# Antibody Fv designs against a Halobacteriales DUF7344 domain-containing protein

Target sequence: MTLADLAEYVAKEQANAAGRGPTVADEKRSQIQLHHIDIPLFVDLGLVTYDADSQTITPTSAVDELDAIFFASG

Starting Fv, with the heavy (HC) and light (LC) chains each numbered sequentially: VH: QVQLVQSGAEVKKPGASVKVSCRASGYTVRNYFMHWVRQAPGQGLEWMGWSIAKYGSTNYTQKFQGRVTLTTDTSINTAYMELSRLRPDDTAVYYCARGLGGLLNFFYLAPWGQGTLVTVSS VL: QSVLTQPPSASGSPGQSVTISCTGTSNNVEYMDAVSWYQHHPGKAPKLMIYEADKRASGVPDRFSGSKSGNTASLTVSGLQAEDEADYYCNSPGRNNRGVFGGGTKLTVL

Here is the predicted structure of the unmutated complex.
Amino acid sequence: MTLADLAEYVAKEQANAAGRGPTVADEKRSQIQLHHIDIPLFVDLGLVTYDADSQTITPTSAVDELDAIFFASG
Amino acid sequence: QVQLVQSGAEVKKPGASVKVSCRASGYTVRNYFMHWVRQAPGQGLEWMGWSIAKYGSTNYTQKFQGRVTLTTDTSINTAYMELSRLRPDDTAVYYCARGLGGLLNFFYLAPWGQGTLVTVSS
Amino acid sequence: QSVLTQPPSASGSPGQSVTISCTGTSNNVEYMDAVSWYQHHPGKAPKLMIYEADKRASGVPDRFSGSKSGNTASLTVSGLQAEDEADYYCNSPGRNNRGVFGGGTKLTVL
Repeated sequence: MTLADLAEYVAKEQANAAGRGPTVADEKRSQIQLHHIDIPLFVDLGLVTYDADSQTITPTSAVDELDAIFFASG
Repeated sequence: QVQLVQSGAEVKKPGASVKVSCRASGYTVRNYFMHWVRQAPGQGLEWMGWSIAKYGSTNYTQKFQGRVTLTTDTSINTAYMELSRLRPDDTAVYYCARGLGGLLNFFYLAPWGQGTLVTVSS
Repeated sequence: QSVLTQPPSASGSPGQSVTISCTGTSNNVEYMDAVSWYQHHPGKAPKLMIYEADKRASGVPDRFSGSKSGNTASLTVSGLQAEDEADYYCNSPGRNNRGVFGGGTKLTVL
């Protein structure tokens, strides 16, 4: 999964939770936040590996489902 | 309802340590980031660090590295902040605060504990 | 860069609007979408008002709003009421997922 793919996924899920469709601006905002804040955190927590050259994110065995990481239930 | 209740005020001498507790109710403390923030008299809020028990990770500002320890006892749903080698300028109200759910919202803080006054004087 | 600059004070009369700024350094623009705002009445716990720059926290009246332009986030309080008199802090993550608070703004309702 690339950074762009994950940004699209996150923007889509956040917009759906707000009862609207995602925009290109939503995806760009998510991509910036993922790159500077969230991906570094996930790497430090051992949840993903990140290849900066390909911008590829790979879940580790510590992660059952990416959805549960990004959005709390309840 | 989600609540954080902190331990009572403490008076310490320079060189001592203090351990402030933060008991959570209405949610499972293991699954959420816990942040610690202090406010010295006449000053603003100062972020100290966070812990996340589920992943066994902590992070502190450089200022507190080596003096602060954040721990969690999940069996009693309680987080702790210990500050060692206390100085008079560590006199402050210390707050615990929960990060919102999900890793994308970890840095937004609600609720906060009521605060614990720690006074360090000779 | 871990500095957020707020004006030390702000004031308005009941029913008016007040805007409080929170300015990061020019090399922190990418973190300003993650700003949150806290209301702090002395002697009470701080309360989350705004998160992710412009999203209102649960239970917060819609007369509180947030915005961001470049490296400046803003909190606007419209329809000022006496209970809005408090200290207001902005906060954002910086590098290495460490936080920084602004210096705080004391809002007085006249």

All structures and binding effects described here are computed predictions, not measurements.

## Design 1

Threonine in place of HC Ile52, leucine in place of HC Gly102 and phenylalanine in place of LC Asn97 amount to a predicted loss for binding. LC Phe97 extends the asparagine's contact with target Leu41 to Pro40 and Asp44. However, both HC positions lose their faint contacts, and HC Leu103 loses its backbone hydrogen bond to target Ile69, perhaps because this CDR-H3 turn needs glycine's flexibility. The starting design remains the current lead.

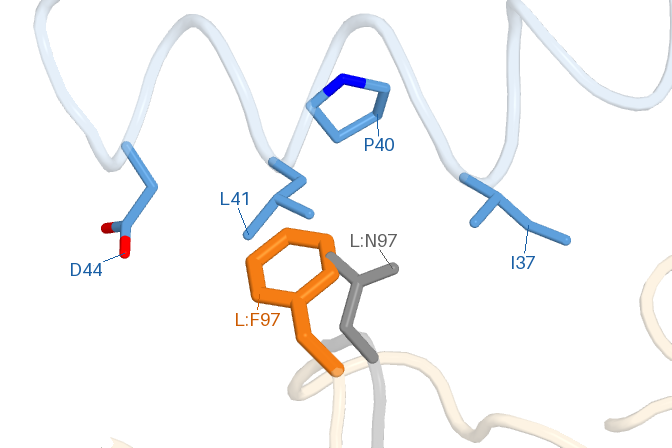
Phenylalanine in place of LC Asn97 near target Pro40, Leu41 and Asp44, with the old side chain gray, the new one orange and target residues blue. These views use one predicted model apiece and draw its polar contacts as dashes; a bond that most other predictions lack is treated as absent in the text.

## Design 2

With glycine in place of HC Ser57, phenylalanine in place of HC Leu104 and isoleucine in place of LC Tyr31, the Fv is predicted to bind more weakly than the current lead. HC Phe104 keeps target Val10 and Asp38 but trades Phe70 for Gln14 and Leu34. Its neighbor, HC Leu103, moves from target Ile69 toward Val10 and Phe70, giving up its backbone bond, which suggests that the ring displaces the loop. Contacts at the other substituted positions change little.

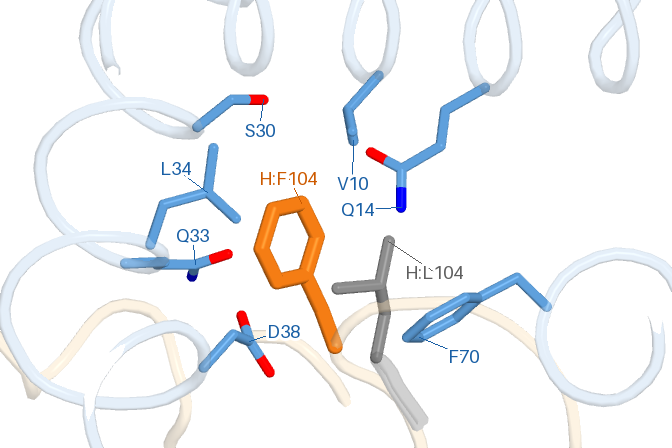
Phenylalanine in place of HC Leu104, with target Val10, Gln14, Leu34, Asp38 and Phe70.

## Design 3

Phenylalanine in place of HC Tyr32, tryptophan in place of LC Glu30 and glycine in place of LC Asn97 are expected to decrease affinity. LC Trp30 lies against target His36 just as the glutamate does, so its bulk finds no new partner. LC Gly97, lacking a side chain, gives up target Leu41, and HC Phe32 loses a marginal contact with Ser73. The Fv shifts, taking HC Leu104 away from target Asp38 and Phe70.

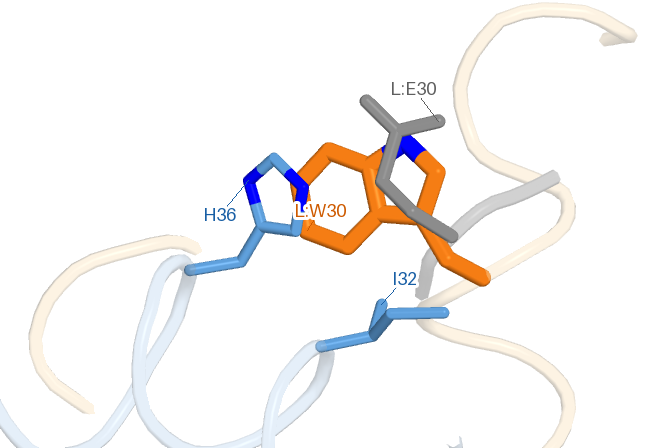
Tryptophan in place of LC Glu30, beside target Ile32 and His36.

## Design 4

Consider isoleucine in place of HC Leu104, threonine in place of LC Glu30 and isoleucine in place of LC Tyr31. Together they are predicted to hurt binding. HC Ile104 keeps the leucine's partners, and LC Thr30 adds target Ile32. The likelier costs lie elsewhere: LC Ile31 loses the tyrosine's hold on target His36 and Ile37, and LC Lys55 approaches the similarly charged target Arg29.

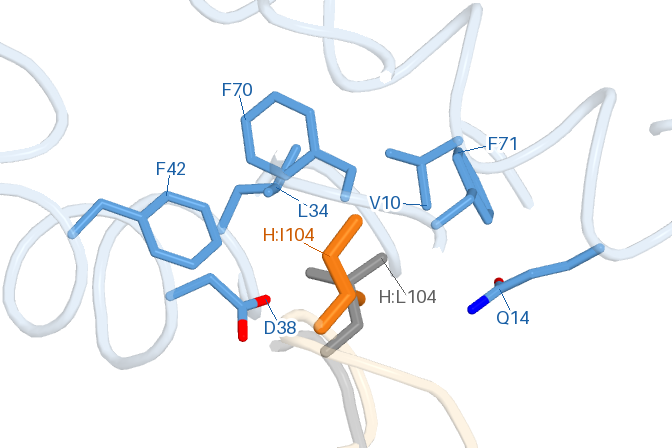
Isoleucine in place of HC Leu104, with target Val10, Asp38 and Phe70.

## Design 5

Leucine in place of HC Gly102, lysine in place of HC Leu103 and valine in place of LC Tyr31 give a far worse predicted binder. No reliable complex emerges, so new contacts cannot be assessed. In the current lead, HC Leu103 rests on target Phe42 and Ile69, a nonpolar surface that would plausibly disfavor a charged amine.

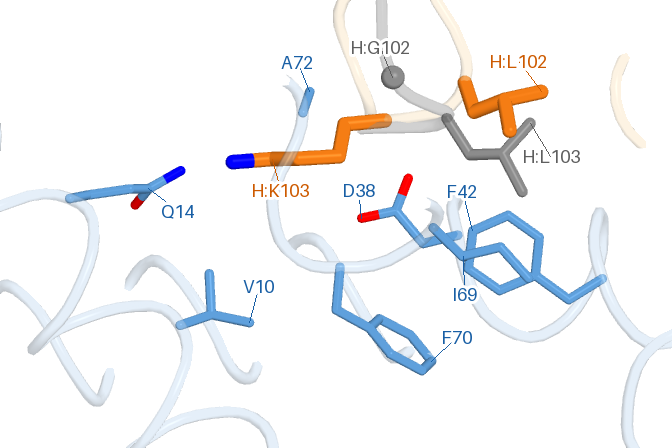
Lysine in place of HC Leu103 and leucine in place of HC Gly102, with target Phe42, Ile69 and Phe70.

## Design 6

Valine in place of HC Ile52, tyrosine in place of HC Leu103 and methionine in place of LC Asn97 are a large predicted loss for binding. The placement of the Fv is again uncertain. The site holding HC Leu103 may also reject a larger ring with a polar tip, although the accompanying substitutions could contribute.

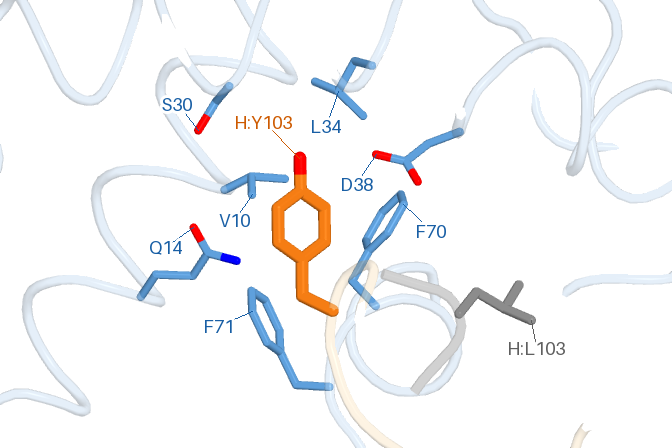
Tyrosine in place of HC Leu103, overlaid on the earlier pose near target Val10, Leu34, Asp38 and Phe70.

## Design 7

With asparagine in place of HC Leu104, tyrosine in place of LC Asp33 and aspartate in place of LC Glu52, the Fv is predicted to bind more strongly. The pose shifts. HC Asn104 leaves target Val10 and Phe70 to contact Gln33, and its backbone hydrogen-bonds to Asp38. LC Tyr33 gives up the aspartate's salt bridge to target Arg29 but covers Ile32, His36 and Ile37, with hydrogen bonds to Gln33 and His36.

LC Asp52, where the glutamate only grazes the target, takes over the Arg29 bridge and bonds to Gln33. HC Gly102 now pairs with the backbone of target Ile69 and Ala72. The substitutions appear complementary, preserving the charge pair while adding aromatic packing, and all carry forward in the current lead.

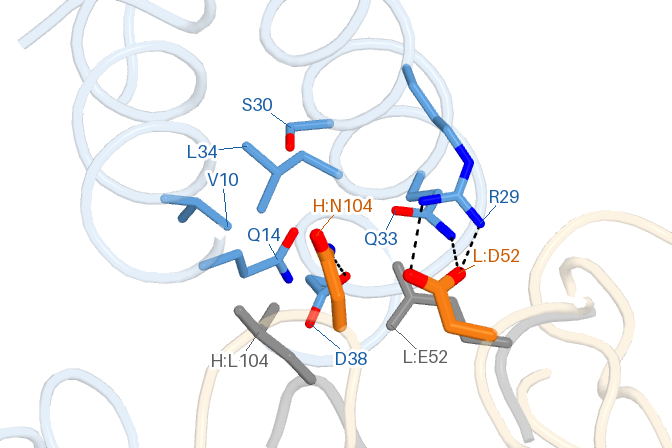
Asparagine in place of HC Leu104 and aspartate in place of LC Glu52, with target Arg29, Gln33 and Asp38.

## Design 8

Phenylalanine in place of HC Tyr55, aspartate in place of HC Ser57 and aspartate in place of HC Leu103 are expected to decrease affinity sharply. No dependable pose is found. In the current lead, HC Leu103 sits among target Leu6, Val10, Leu34, Phe42 and Phe70, next to Asp38. A carboxylate there would probably be poorly solvated and repelled by that acid.

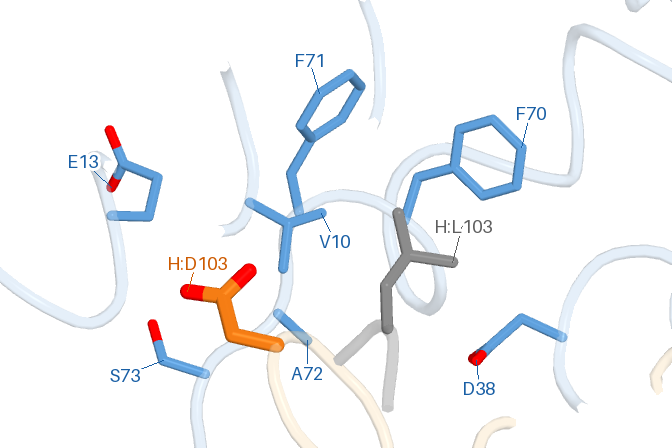
Aspartate in place of HC Leu103, overlaid on the earlier pose near target Val10, Asp38 and Phe70.

## Design 9

Consider arginine in place of HC Tyr55, tyrosine in place of HC Asn104 and arginine in place of HC Phe106. These are predicted to hurt binding severely. HC Arg55 and Arg106 form salt bridges to target Glu65 and Asp38, respectively, but both lose Ile69, and Arg106 also loses Phe42. HC Tyr104 spreads onto target Val10, Gln14 and Leu34, while HC Leu103 withdraws from Leu6 and Val10. The new charge pairs apparently do not repay the disturbed hydrophobic packing.

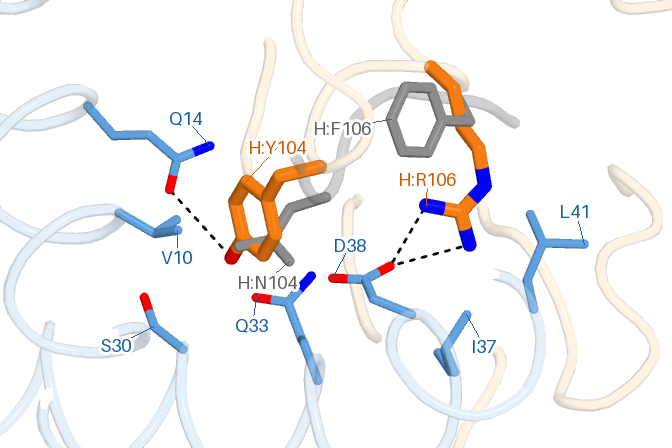
Tyrosine in place of HC Asn104 and arginine in place of HC Phe106, with target Val10, Gln33, Asp38 and Leu41.

## Design 10

Aspartate in place of HC Arg30, aspartate in place of HC Gly102 and histidine in place of HC Leu103 yield a much poorer predicted binder. The complex cannot be modelled with confidence. Losing glycine may strain the backbone pairing with target Ile69 and Ala72, and histidine is probably too polar for the leucine's hydrophobic site.

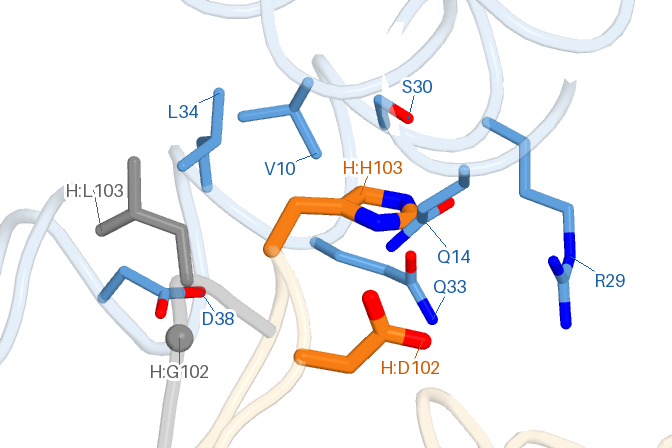
Histidine in place of HC Leu103 and aspartate in place of HC Gly102, overlaid on the earlier pose near target Val10, Leu34 and Asp38.

## Design 11

Tyrosine in place of HC Arg30, arginine in place of HC Ser57 and arginine in place of HC Tyr108 constitute a large predicted loss for binding. HC Arg57 gains a salt bridge and hydrogen bond to target Asp44, whereas HC Tyr30 and Arg108 lose marginal contacts with Glu65 and Gln33. CDR-H3 also loosens from target Leu6, Phe42 and Ala72. These changes only partly explain so large a drop.

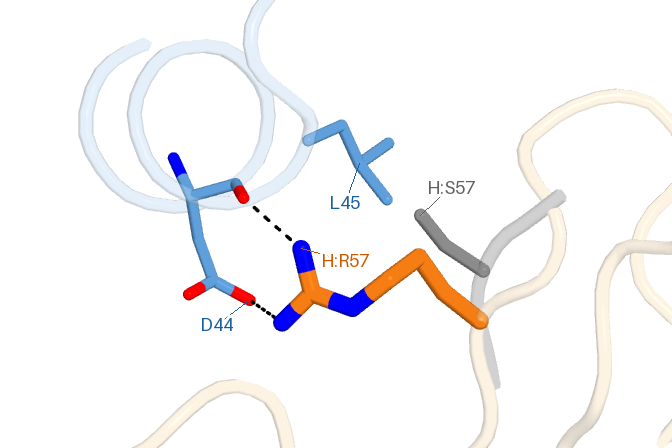
Arginine in place of HC Ser57, beside target Asp44 and Leu45.

## Design 12

With methionine in place of HC Phe33, aspartate in place of HC Phe106 and leucine in place of LC Arg95, the Fv is predicted to bind far more weakly. No credible arrangement is obtained. In the current lead, LC Arg95 has no stable partner, but both phenylalanines press on target Leu41, and HC Phe106 also reaches Phe42 and Ile69. Removing the rings and adding a charge there is the likelier cause.

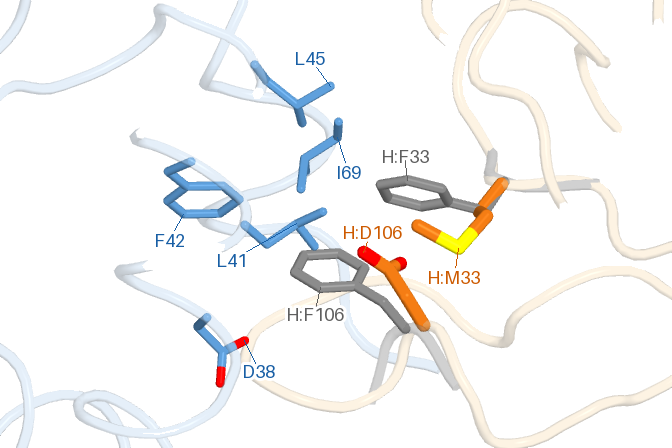
Aspartate in place of HC Phe106 and methionine in place of HC Phe33, overlaid on the earlier pose near target Leu41, Phe42 and Ile69.

## Design 13

Valine in place of HC Tyr55, threonine in place of LC Gly94 and arginine in place of LC Asn97 are expected to increase affinity. HC Val55 releases target Ile69 but keeps Leu45 and Leu47, so a small hydrophobic group seems sufficient. LC Arg97 retains target Leu41, adds Pro40 and turns the hydrogen bond with Asp44 into a salt bridge. LC Thr94 merely brushes target Ile37. HC Gly102 loses its backbone pairing, while HC Asn104 gains bonds to target Ser30 and Gln33. This design becomes the current lead.

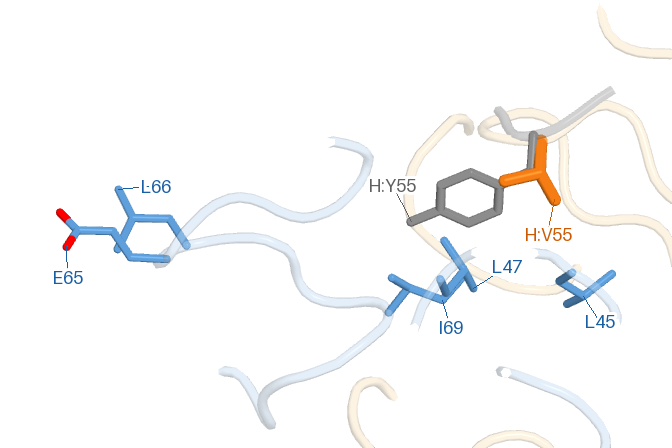
Valine in place of HC Tyr55, with target Leu45, Leu47 and Ile69.

## Design 14

Consider arginine in place of HC Asn31, tryptophan in place of HC Lys54 and tryptophan in place of LC Arg97. Jointly they are predicted to help binding. HC Arg31 brings an unengaged position into a salt bridge with target Glu65 and into contact with Ala68 and Ile69; HC Arg30 also pairs with Glu65.

HC Trp54 trades a salt bridge to target Asp67 for packing on Leu47, Glu65, Leu66 and Ile69. LC Trp97 likewise gives up its bridge, but lies across target Ile37, Pro40, Leu41 and Asp44 and hydrogen-bonds to the Ile37 backbone. Broad indole rings seem to suit these largely nonpolar patches. All three substitutions enter the current lead.

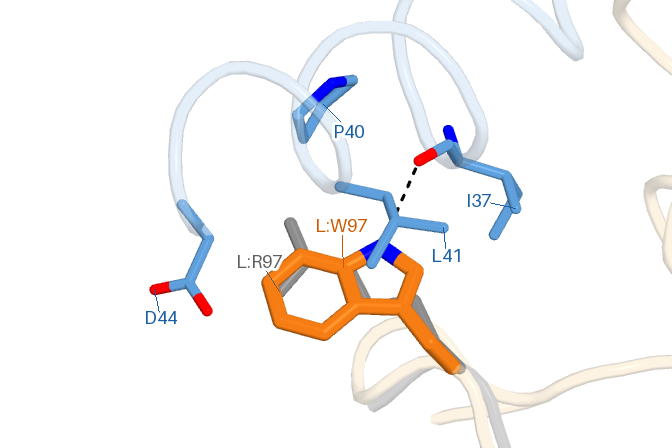
Tryptophan in place of LC Arg97, with target Ile37, Pro40, Leu41 and Asp44.

## Design 15

Tryptophan in place of HC Arg31, tyrosine in place of HC Trp54 and tyrosine in place of LC Trp97 give a worse predicted binder. LC Tyr97 keeps the same packing partners, and hydrogen-bonds to target Pro40 and Asp44 instead of Ile37. The cost more plausibly lies in the HC, where both salt bridges to target Glu65 disappear. HC Tyr54 hydrogen-bonds to that glutamate but no longer reaches Leu47 or Ile69.

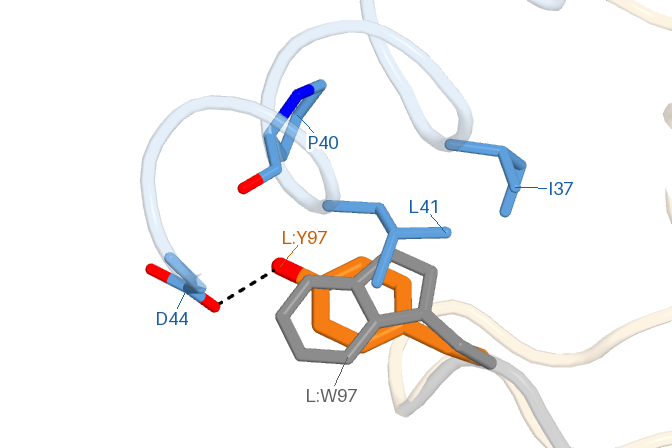
Tyrosine in place of LC Trp97, with target Ile37, Pro40, Leu41 and Asp44.

## Design 16

Histidine in place of HC Trp54, glutamine in place of LC Ala34 and lysine in place of LC Asp54 are a large predicted loss for binding. The smaller HC His54 loses target Leu47 and Leu66, and HC Arg31 loses its bridge to Glu65. LC Lys54 forfeits salt bridges to target Arg20 and Arg29 and puts a positive charge near the latter. A new hydrogen bond from LC Gln34 to target Asp38 apparently cannot compensate.

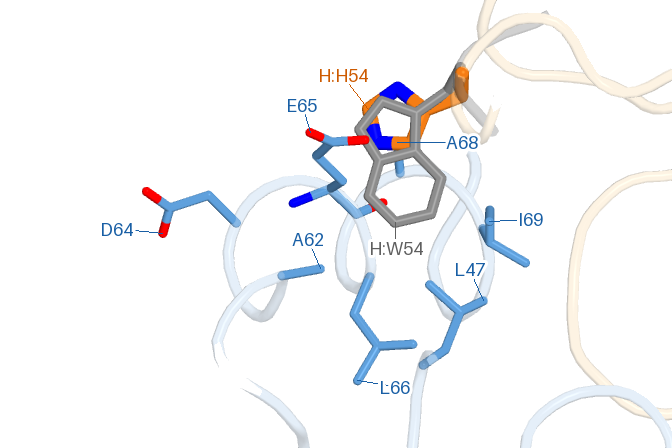
Histidine in place of HC Trp54, with target Leu47, Glu65, Leu66 and Ile69.

## Final design and target preferences

Design 14, which accumulates the substitutions of designs 7, 13 and 14, is the best overall. It is predicted to bind far better than the starting Fv, through a confidently modelled interface.

Final sequence: VH: QVQLVQSGAEVKKPGASVKVSCRASGYTVRRYFMHWVRQAPGQGLEWMGWSIAWVGSTNYTQKFQGRVTLTTDTSINTAYMELSRLRPDDTAVYYCARGLGGLNNFFYLAPWGQGTLVTVSS VL: QSVLTQPPSASGSPGQSVTISCTGTSNNVEYMYAVSWYQHHPGKAPKLMIYDADKRASGVPDRFSGSKSGNTASLTVSGLQAEDEADYYCNSPTRNWRGVFGGGTKLTVL

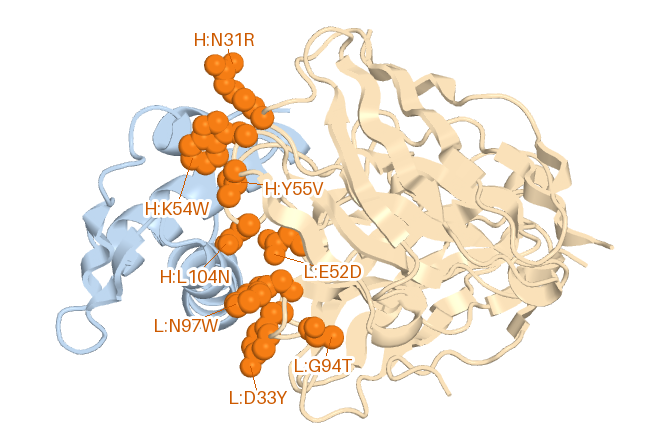
The whole final complex, with the target pale blue, the binder pale orange and side chains that differ from the start as orange spheres.

Because substitutions always come in groups, preferences at single positions are inferences. The predictions favor a hydrophobic center, with HC Leu103 against target Leu6, Leu34 and Phe70, HC Phe106 against Phe42 and Ile69, and HC Phe33 and Trp50 against Leu41. Within CDR-H3, they favor glycine at 102 and a compact, hydrogen-bonding asparagine at 104.

Around this center, they favor tryptophan at HC 54 and LC 97, valine at HC 55, and tyrosine at LC 33 over target Ile32, His36 and Ile37. Charges appear best matched at the edges: HC Arg30 and Arg31 face target Glu65, while LC Asp52 and Asp54 face Arg29, with Asp54 also reaching Arg20.

The predictions disfavor charged or polar replacements for HC Leu103 and Phe106, a side chain at HC 102, aromatic rings at HC 104, smaller rings at HC 54 and a positive charge at LC 54. An added salt bridge is not expected to help when it comes at the expense of the central packing.